The target is a cathepsin propeptide inhibitor domain-containing protein from Panagrolaimus.

Target sequence: MSNDHKNDKEWQDYKQKFDKSYPDEETEKQRYQIYKKNVEENETHNKRFEDGKETYQRGINQFTDKEPHEVC

Starting nanobody, numbered sequentially along the chain: DVQLVESGGGLVQPGGSLRLSCAASGDTFGIDTMGWYRQAPGKQRELVATISYGGSIEYADSVKGRFTISRDNAKNTVYLQMNSLRPEDTAVYYCNATPLGRLPYNAIYWGQGTLVTVSS

Predicted starting complex, target first:
């Protein structure tokens, strides 16, 4: 749904915690989709961590709404 | 990679004090924020205190005024001075560290934990 981000409490909490402000709703929807993808990848990695296959966890931070190339 | 080793836990009476230490080794130039978390039996791990490389500090409301976090950047060590301890402070205390630049940007490194028991 085009408004799924409005009903996602974790996303709303994320925006508040990291002071996220987007110029328009279309931009916010794009950032929300990136956020969801990164959260899913963190969860996959963290299952490997729980299994002893990784030495560190991945977490949510100010970059979770960004693509990897935007963080360098 | 970063390795964290906690120390200083033990058994203490209510009203007592303990000082925890957490020494970081390995790629320590990649560390920005260090912190203390705790997990009591049957509960989820919760934030106790964090301190950034630049000195910005955050405390959980339940420990404000009783606990003090500090950091020695030359030793790559974070400390937690715990005063006026209460039975509800009983938990395994974990140190963590999060990156600045050179490490995976979303990484969280954890120590093995040190047990604090507050009991008469």
């Amino acid at each position: 749904m085009s408004n799924d981000h409005k009903n996602d409490k974790e996303w709303q909490d994320y925006k508040q915690k990291f002071d996220k402000s987007y110029p328009d709703e279309e931009t916010e929807k794009q950032r929300y989709q990136i956020y969801k993808k990164n959260v899913e990848e963190n969860e996959t990695h963290n299952k490997r961590f729980e299994d002893g296959k990784e030495t560190y966890q991945r977490g949510i931070n100010q970059f979770t709404d960004k693509e990897p190339h935007e963080v360098c | 990679d970063v390795q964290l080793v906690e120390s200083g836990g033990g058994l203490v009476q209510p009203g007592g004090s303990l000082r925890l230490s957490c020494a970081a080794s390995g790629d320590t130039f990649g560390i920005d924020t260090m912190g203390w978390y705790r997990q009591a039996p049957g509960k989820q791990r919760e934030l106790v205190a964090t301190i950034s490389y630049g000195g910005s500090i955050e405390y959980a409301d339940s420990v404000k005024g009783r606990f003090t976090i500090s950091r020695d950047n030359a030793k790559n060590t974070v400390y937690l001075q715990m005063n006026s301890l209460r039975p509800e402070d009983t938990a395994v205390y974990y140190c963590n560290a999060t990156p600045l630049g050179r490490l995976p940007y979303n990484a969280i490194y954890w120590g093995q934990g040190t047990l604090v028991t507050v009991s008469s």

All structures and binding outcomes here were computed rather than measured.

## Mutant 1

Tyr109Leu, in the nanobody's CDR3, ranked lower than the starting design. The tyrosine had rested against target Tyr56, whereas the leucine mutant could not be placed reliably on the target. Leucine is hydrophobic but lacks a flat ring, which may matter beside another aromatic. The starting design remained the incumbent.

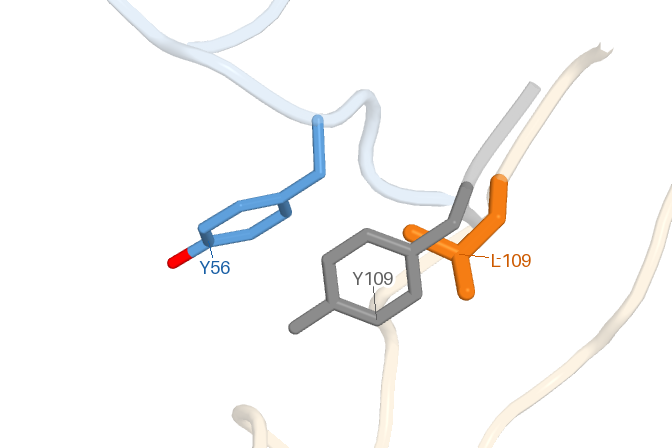
Tyr109Leu near target Tyr56, with the old side chain gray, the new one orange and target residues blue, as in all close-ups. Dashes in these pictures mark polar contacts in a single prediction; the text counts only contacts that most of the models share.

## Mutant 2

Tyr105Leu+Tyr109Phe also underperformed in silico. In the incumbent, CDR3 Tyr105 lay against target Phe63 and Val71, and its backbone hydrogen-bonded to target Asn61. The mutant's placement was uncertain, so losing that ring could not be separated from losing the hydroxyl at 109.

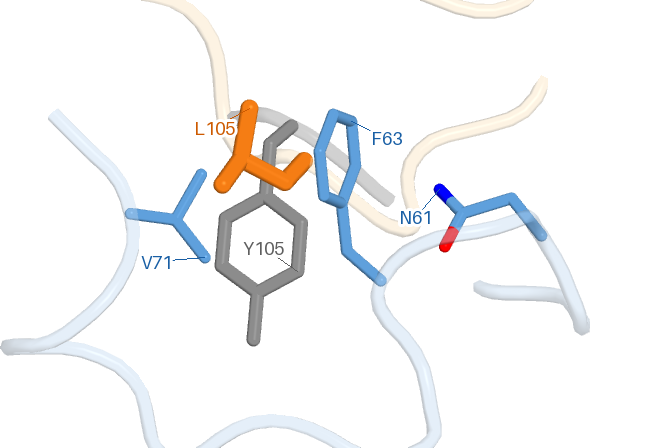
Tyr105Leu with target Asn61, Phe63 and Val71.

## Mutant 3

With Ile31Leu+Ala107His, predicted affinity was much higher, and this became the incumbent. CDR1 position 31 had no consistent target contact either way. CDR3 His107 met target Tyr56 as alanine had, but with a larger surface, and the pose shifted.

Binder Pro104 left target Tyr56, and binder Tyr105 moved from target Phe63 and Val71 to Arg58. The backbones of binder Leu103 and Pro104 gained hydrogen bonds to target Asn61 and Thr64, respectively. Added bulk at 107 plausibly reseated the loop, though neither substitution was tested alone.

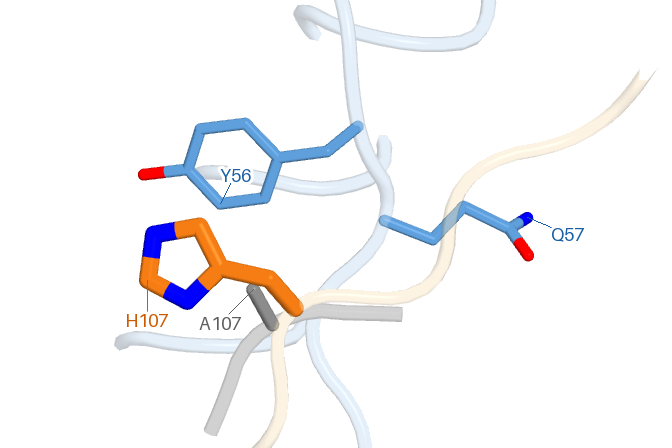
Ala107His with target Tyr56 and Gln57.

## Mutant 4

Tyr105Gln was predicted to be very harmful. Glutamine still touched target Arg58, so contact alone was evidently not enough. An aromatic face can stack against arginine's flat, charged group, and a flexible amide is probably a poor replacement.

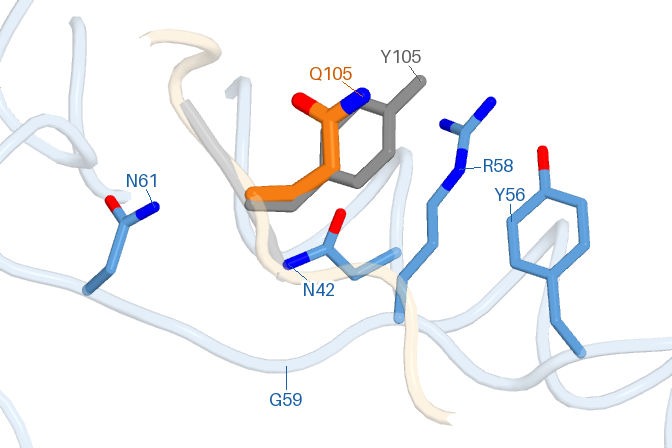
Tyr105Gln with target Arg58 and its neighbors Tyr56, Gly59 and Asn61.

## Mutant 5

Arg102Lys+His107Ala ranked far below the incumbent. CDR3 Arg102 had grazed target Phe63 and Val71, while lysine made no lasting contact. Ala107 still touched target Tyr56, but binder Pro104 and Tyr105 returned to their original partners, and the newly gained backbone hydrogen bonds vanished. Since Leu31 was still present, this pointed to position 107 as the cause of the earlier shift, although Lys102 may have added to the loss.

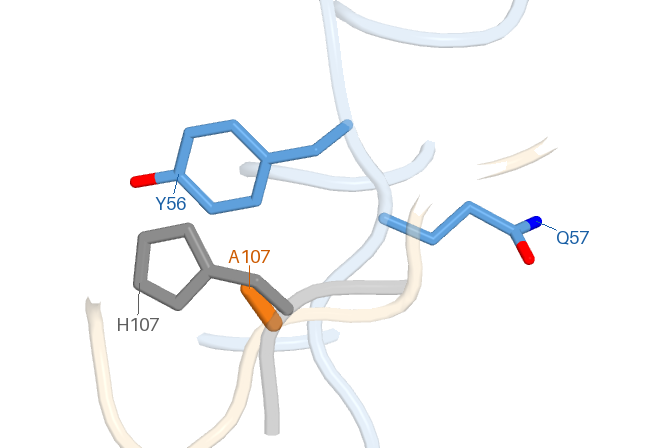
His107Ala with target Tyr56 and Gln57.

## Mutant 6

Predicted affinity was much lower for Pro104Ile+Tyr109Lys, and no dependable pose emerged. The incumbent's Pro104 had touched target Val71 and bonded through its backbone to Thr64. The pair removed both proline's constraint on the loop and the ring beside target Tyr56, and either loss could have been responsible.

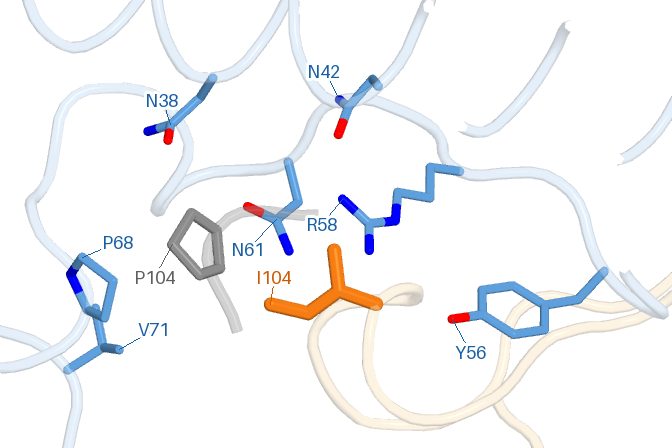
Pro104Ile, laid onto the earlier design's pose, with target residues including Asn38, Pro68 and Val71.

## Mutant 7

Arg102Pro+Leu103Asn underperformed badly in silico. This mutant also lacked a trustworthy pose, so its contacts could not be compared. Proline restricts the backbone, and at 102 it may have disturbed the neighboring hydrogen bond from binder residue 103 to target Asn61. Replacing leucine with a polar side chain could also have contributed.

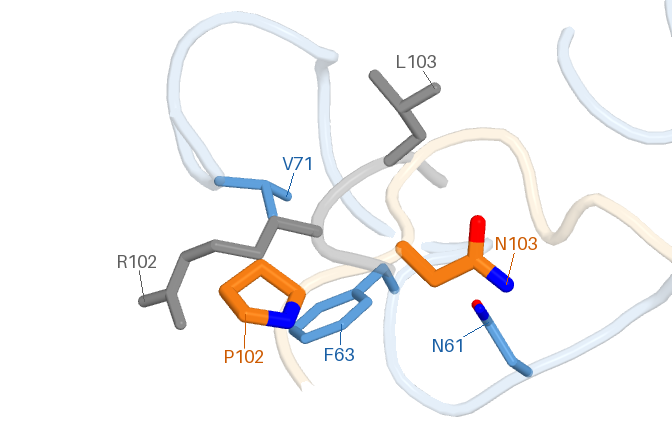
Arg102Pro+Leu103Asn with target Asn61, Phe63 and Val71.

## Mutant 8

Arg102Tyr+Tyr109Gln ranked far lower. Tyr102 settled against target Phe63 and Val71 more fully than arginine had, but Gln109 only brushed target Tyr56. Binder Pro104 gained contact with target Asn38, and binder Asn106 traded packing against Asn61 for Gly59. Any benefit at 102 may have been outweighed by losing the ring at 109.

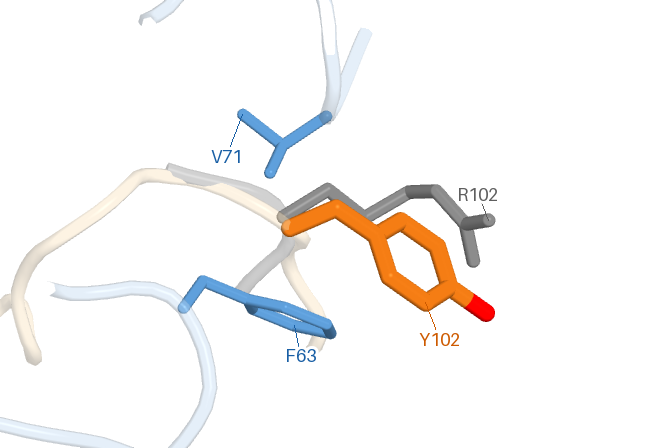
Arg102Tyr with target Phe63 and Val71.

## Mutant 9

Pro104Lys+Tyr109Phe was predicted to do substantial harm. Lys104 kept the backbone bond to target Thr64 and hydrogen-bonded to Asn38, but gave up Val71. Phe109 still lay against target Tyr56. The contacts did not clearly explain the drop, which might reflect the loss of proline's rigidity or tyrosine's hydroxyl.

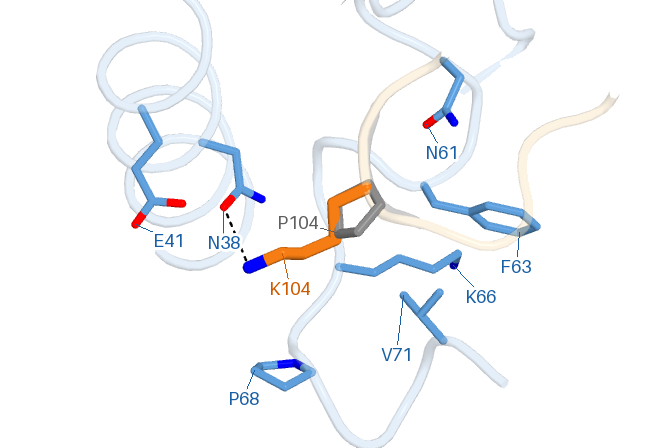
Pro104Lys with target residues including Asn38, Glu41 and Val71.

## Mutant 10

His107Ile outperformed the incumbent in silico and replaced it. Isoleucine kept the contact with target Tyr56, and binder Arg102 gained a hydrogen bond to the backbone of target Val71. This single substitution showed that position 107 did not need histidine's ring or polarity. A branched hydrocarbon probably fitted the tyrosine's face better.

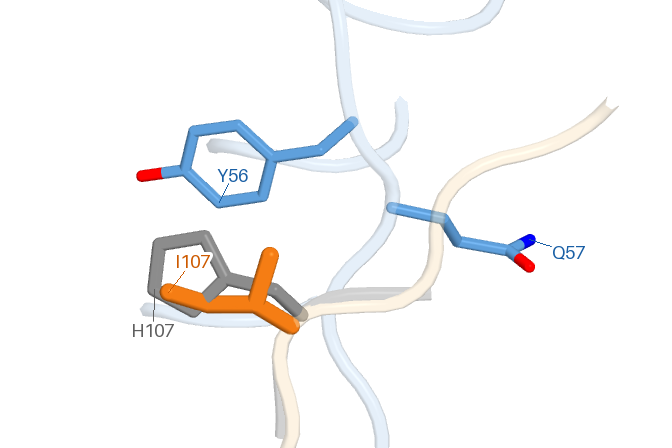
His107Ile with target Tyr56 and Gln57.

## Mutant 11

For Leu103Thr+Pro104Tyr, predicted affinity was far lower. Thr103 kept the backbone bond to target Asn61. Tyr104 reached widely, hydrogen-bonding to target Asn38, Asn61 and the Lys66 backbone and touching Glu67, Pro68 and Val71, but the bond to Thr64 was gone.

Despite further gains nearby, binder Tyr105 and Asn106 lost their bonds to target Asn61, and binder Arg102 lost its bond to Val71. The new contacts seemed a poor exchange for the established network.

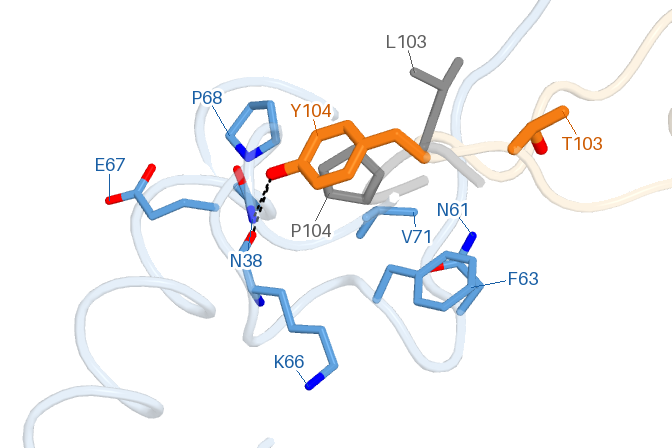
Leu103Thr+Pro104Tyr with target residues including Asn38, Asn61, Lys66 and Pro68.

## Mutant 12

Tyr105Phe+Ile107Val was predicted to be harmless but no improvement, so the incumbent stayed. Phe105 preserved the contact with target Arg58 and the backbone bond to Asn61, while Val107 still met target Tyr56. The hydroxyl at 105 thus looked dispensable, and a slightly smaller branched residue seemed adequate at 107.

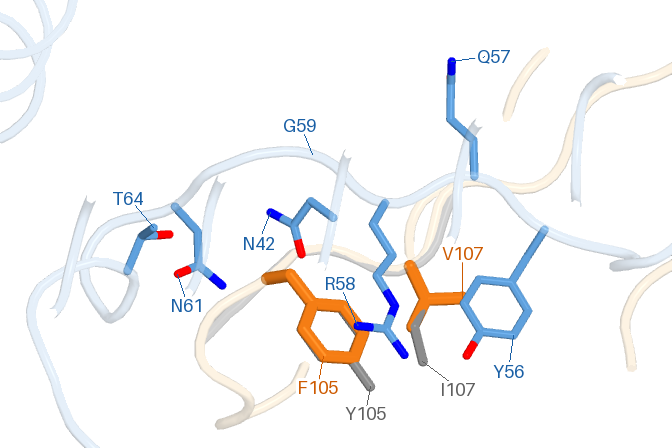
Tyr105Phe+Ile107Val with target residues including Tyr56, Arg58 and Asn61.

## Mutant 13

Asn106Lys+Ile108Thr ranked about level with the incumbent and was not adopted. Lys106 lost asparagine's hydrogen bond to target Asn61 but lay against Gly59, and Thr108 lost isoleucine's packing against target Gln57. Both CDR3 positions kept their main-chain pairing with the target strand, 106 with Gly59 and 108 with Gln57. Such bonds depend little on the side chain, which likely explained the tolerance.

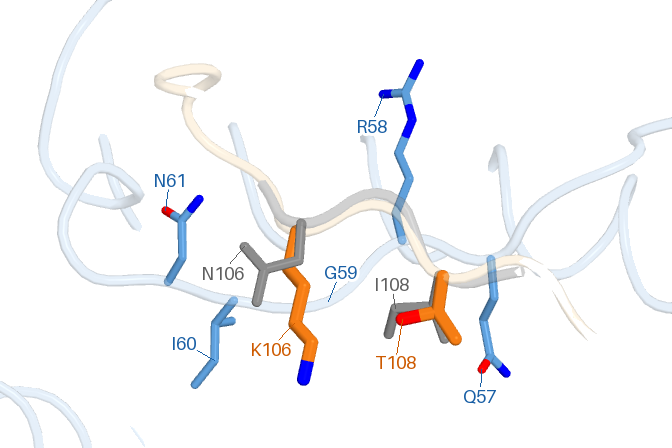
Asn106Lys+Ile108Thr with target Gln57 through Asn61.

## Mutant 14

Thr98Ile+Gly101Thr was predicted to be helpful and became the incumbent. CDR3 position 98 had no persistent target contact before or after, and Thr101 only skimmed target Phe63, as glycine had. The contacts therefore did not explain the gain. Either substitution might have steadied the loop, for instance by removing glycine's flexibility.

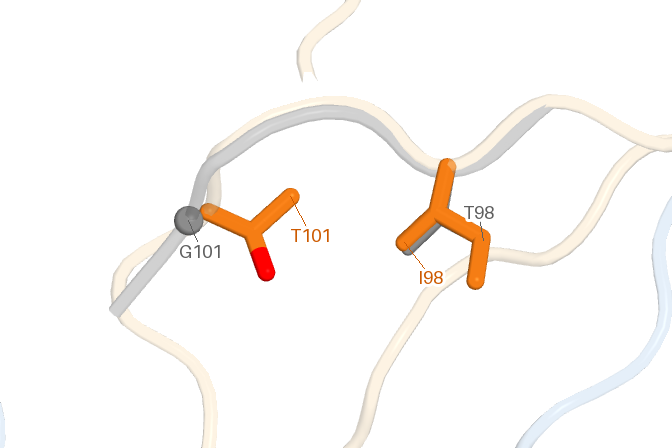
Thr98Ile+Gly101Thr, with no target residue close enough to be drawn.

## Mutant 15

Tyr109Ser lowered predicted affinity. The short serine no longer held contact with target Tyr56, and binder framework residue Asp1 lost its hydrogen bond to target Thr55. Together with the earlier leucine result, this suggested that a large ring at 109 supported this edge of the interface.

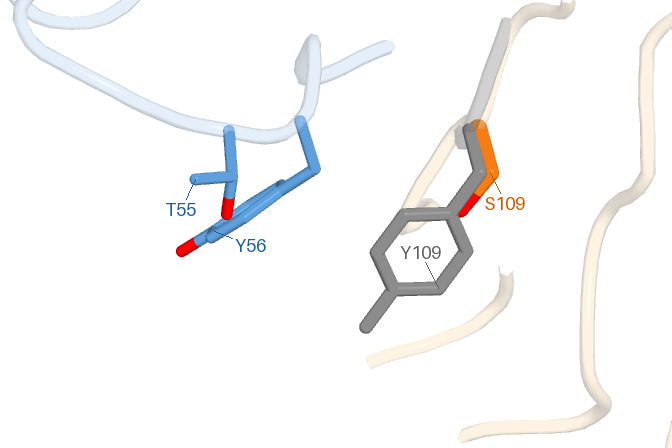
Tyr109Ser with target Thr55 and Tyr56.

## Mutant 16

Thr101Leu+Tyr105Arg fell far short of the incumbent in silico. Leu101 made only glancing contact with target Asn61 and Phe63. Arg105 retained the backbone bond to Asn61 but placed a positive charge against target Arg58. Repulsion and the missing ring were likely costs, and new contacts from binder Pro104 to target Pro68 and binder Trp110 to target Gln57 did not compensate.

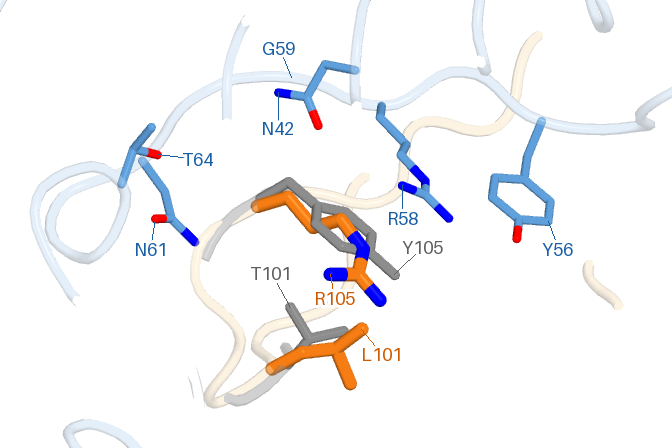
Thr101Leu+Tyr105Arg with target residues including Arg58 and Asn61.

## Mutant 17

Thr101Lys+Pro104Phe ranked much lower, with no convincing placement on the target. In the incumbent, Pro104 nestled against target Asn38 and Phe63 while its backbone bonded to Thr64. Every mutant lacking this proline had fared poorly, but each carried a second substitution, so its importance remained an inference.

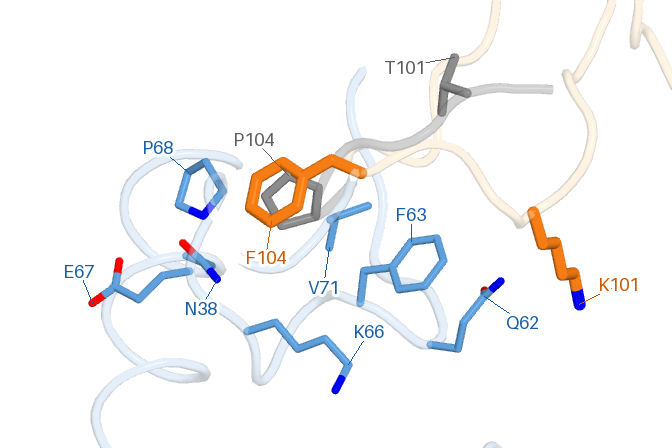
Thr101Lys+Pro104Phe with target residues including Asn38, Phe63 and Val71.

## Mutant 18

Predicted affinity was lower with Leu103Arg+Tyr105Trp. Both positions kept their backbone bonds to target Asn61, Trp105 touched target Tyr56 as well as Arg58, and binder Pro104 gained contact with target Pro68 and Val71. These contacts gave no clear reason for the decline. Tryptophan may have been too bulky, or arginine unsuitable at 103.

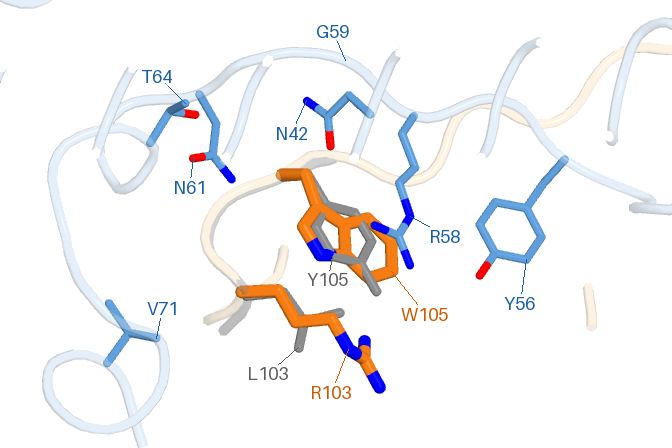
Leu103Arg+Tyr105Trp with target residues including Tyr56, Arg58 and Asn61.

## Mutant 19

Tyr105Met+Ile108Thr underperformed by a wide margin in silico. Met105 kept tyrosine's contacts with target Arg58 and Asn61. Thr108 stayed paired with the backbone of target Gln57, while packing against that residue passed to binder Trp110. Because Thr108 had been tolerated in another pair, the missing ring at 105 was the likelier cause.

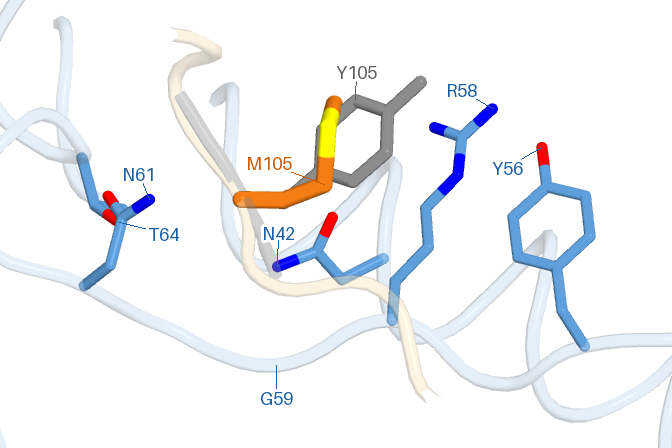
Tyr105Met with target residues including Tyr56, Arg58 and Asn61.

## What the predictions favor

The best design was mutant 14, which carried Ile31Leu+Thr98Ile+Gly101Thr+Ala107Ile. It ranked far higher than the start, and its interface was predicted with confidence.

Final sequence: DVQLVESGGGLVQPGGSLRLSCAASGDTFGLDTMGWYRQAPGKQRELVATISYGGSIEYADSVKGRFTISRDNAKNTVYLQMNSLRPEDTAVYYCNAIPLTRLPYNIIYWGQGTLVTVSS

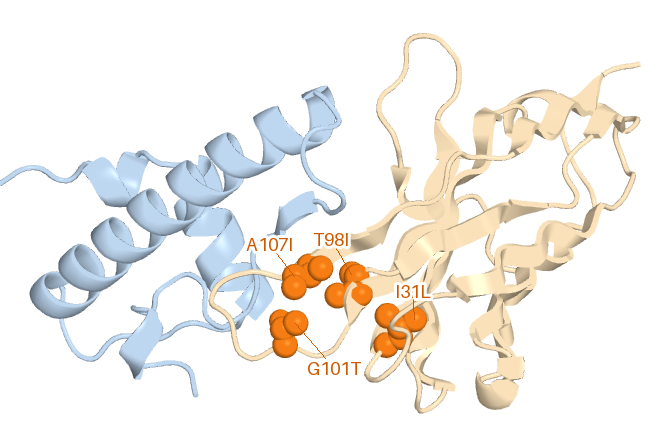
The final complex, with the target pale blue, the binder pale orange and side chains that differ from the start as orange spheres.

The predictions favored a CDR3 held against the target by its backbone: binder residues 106 and 108 paired with target Gly59 and Gln57, 103 and 105 bonded to Asn61, and 104 bonded to Thr64. In the framework, Asp1 bonded to target Thr55, while Trp110 bonded to Gln57 and lay against Phe49.

Among the binder's side chains, the models preferred a branched hydrophobic residue at 107 and tyrosine at 109, both against target Tyr56. They favored tyrosine or phenylalanine at 105 beside target Arg58 and, less certainly, proline at 104. Positions 106 and 108 appeared more permissive, and Ile98 and Thr101 were favored as a pair despite making almost no contact.

The computed results argued against alanine at 107, nonaromatic residues at 105 or 109, a positive charge facing target Arg58, and extra contacts that came at the expense of the loop's existing hydrogen bonds.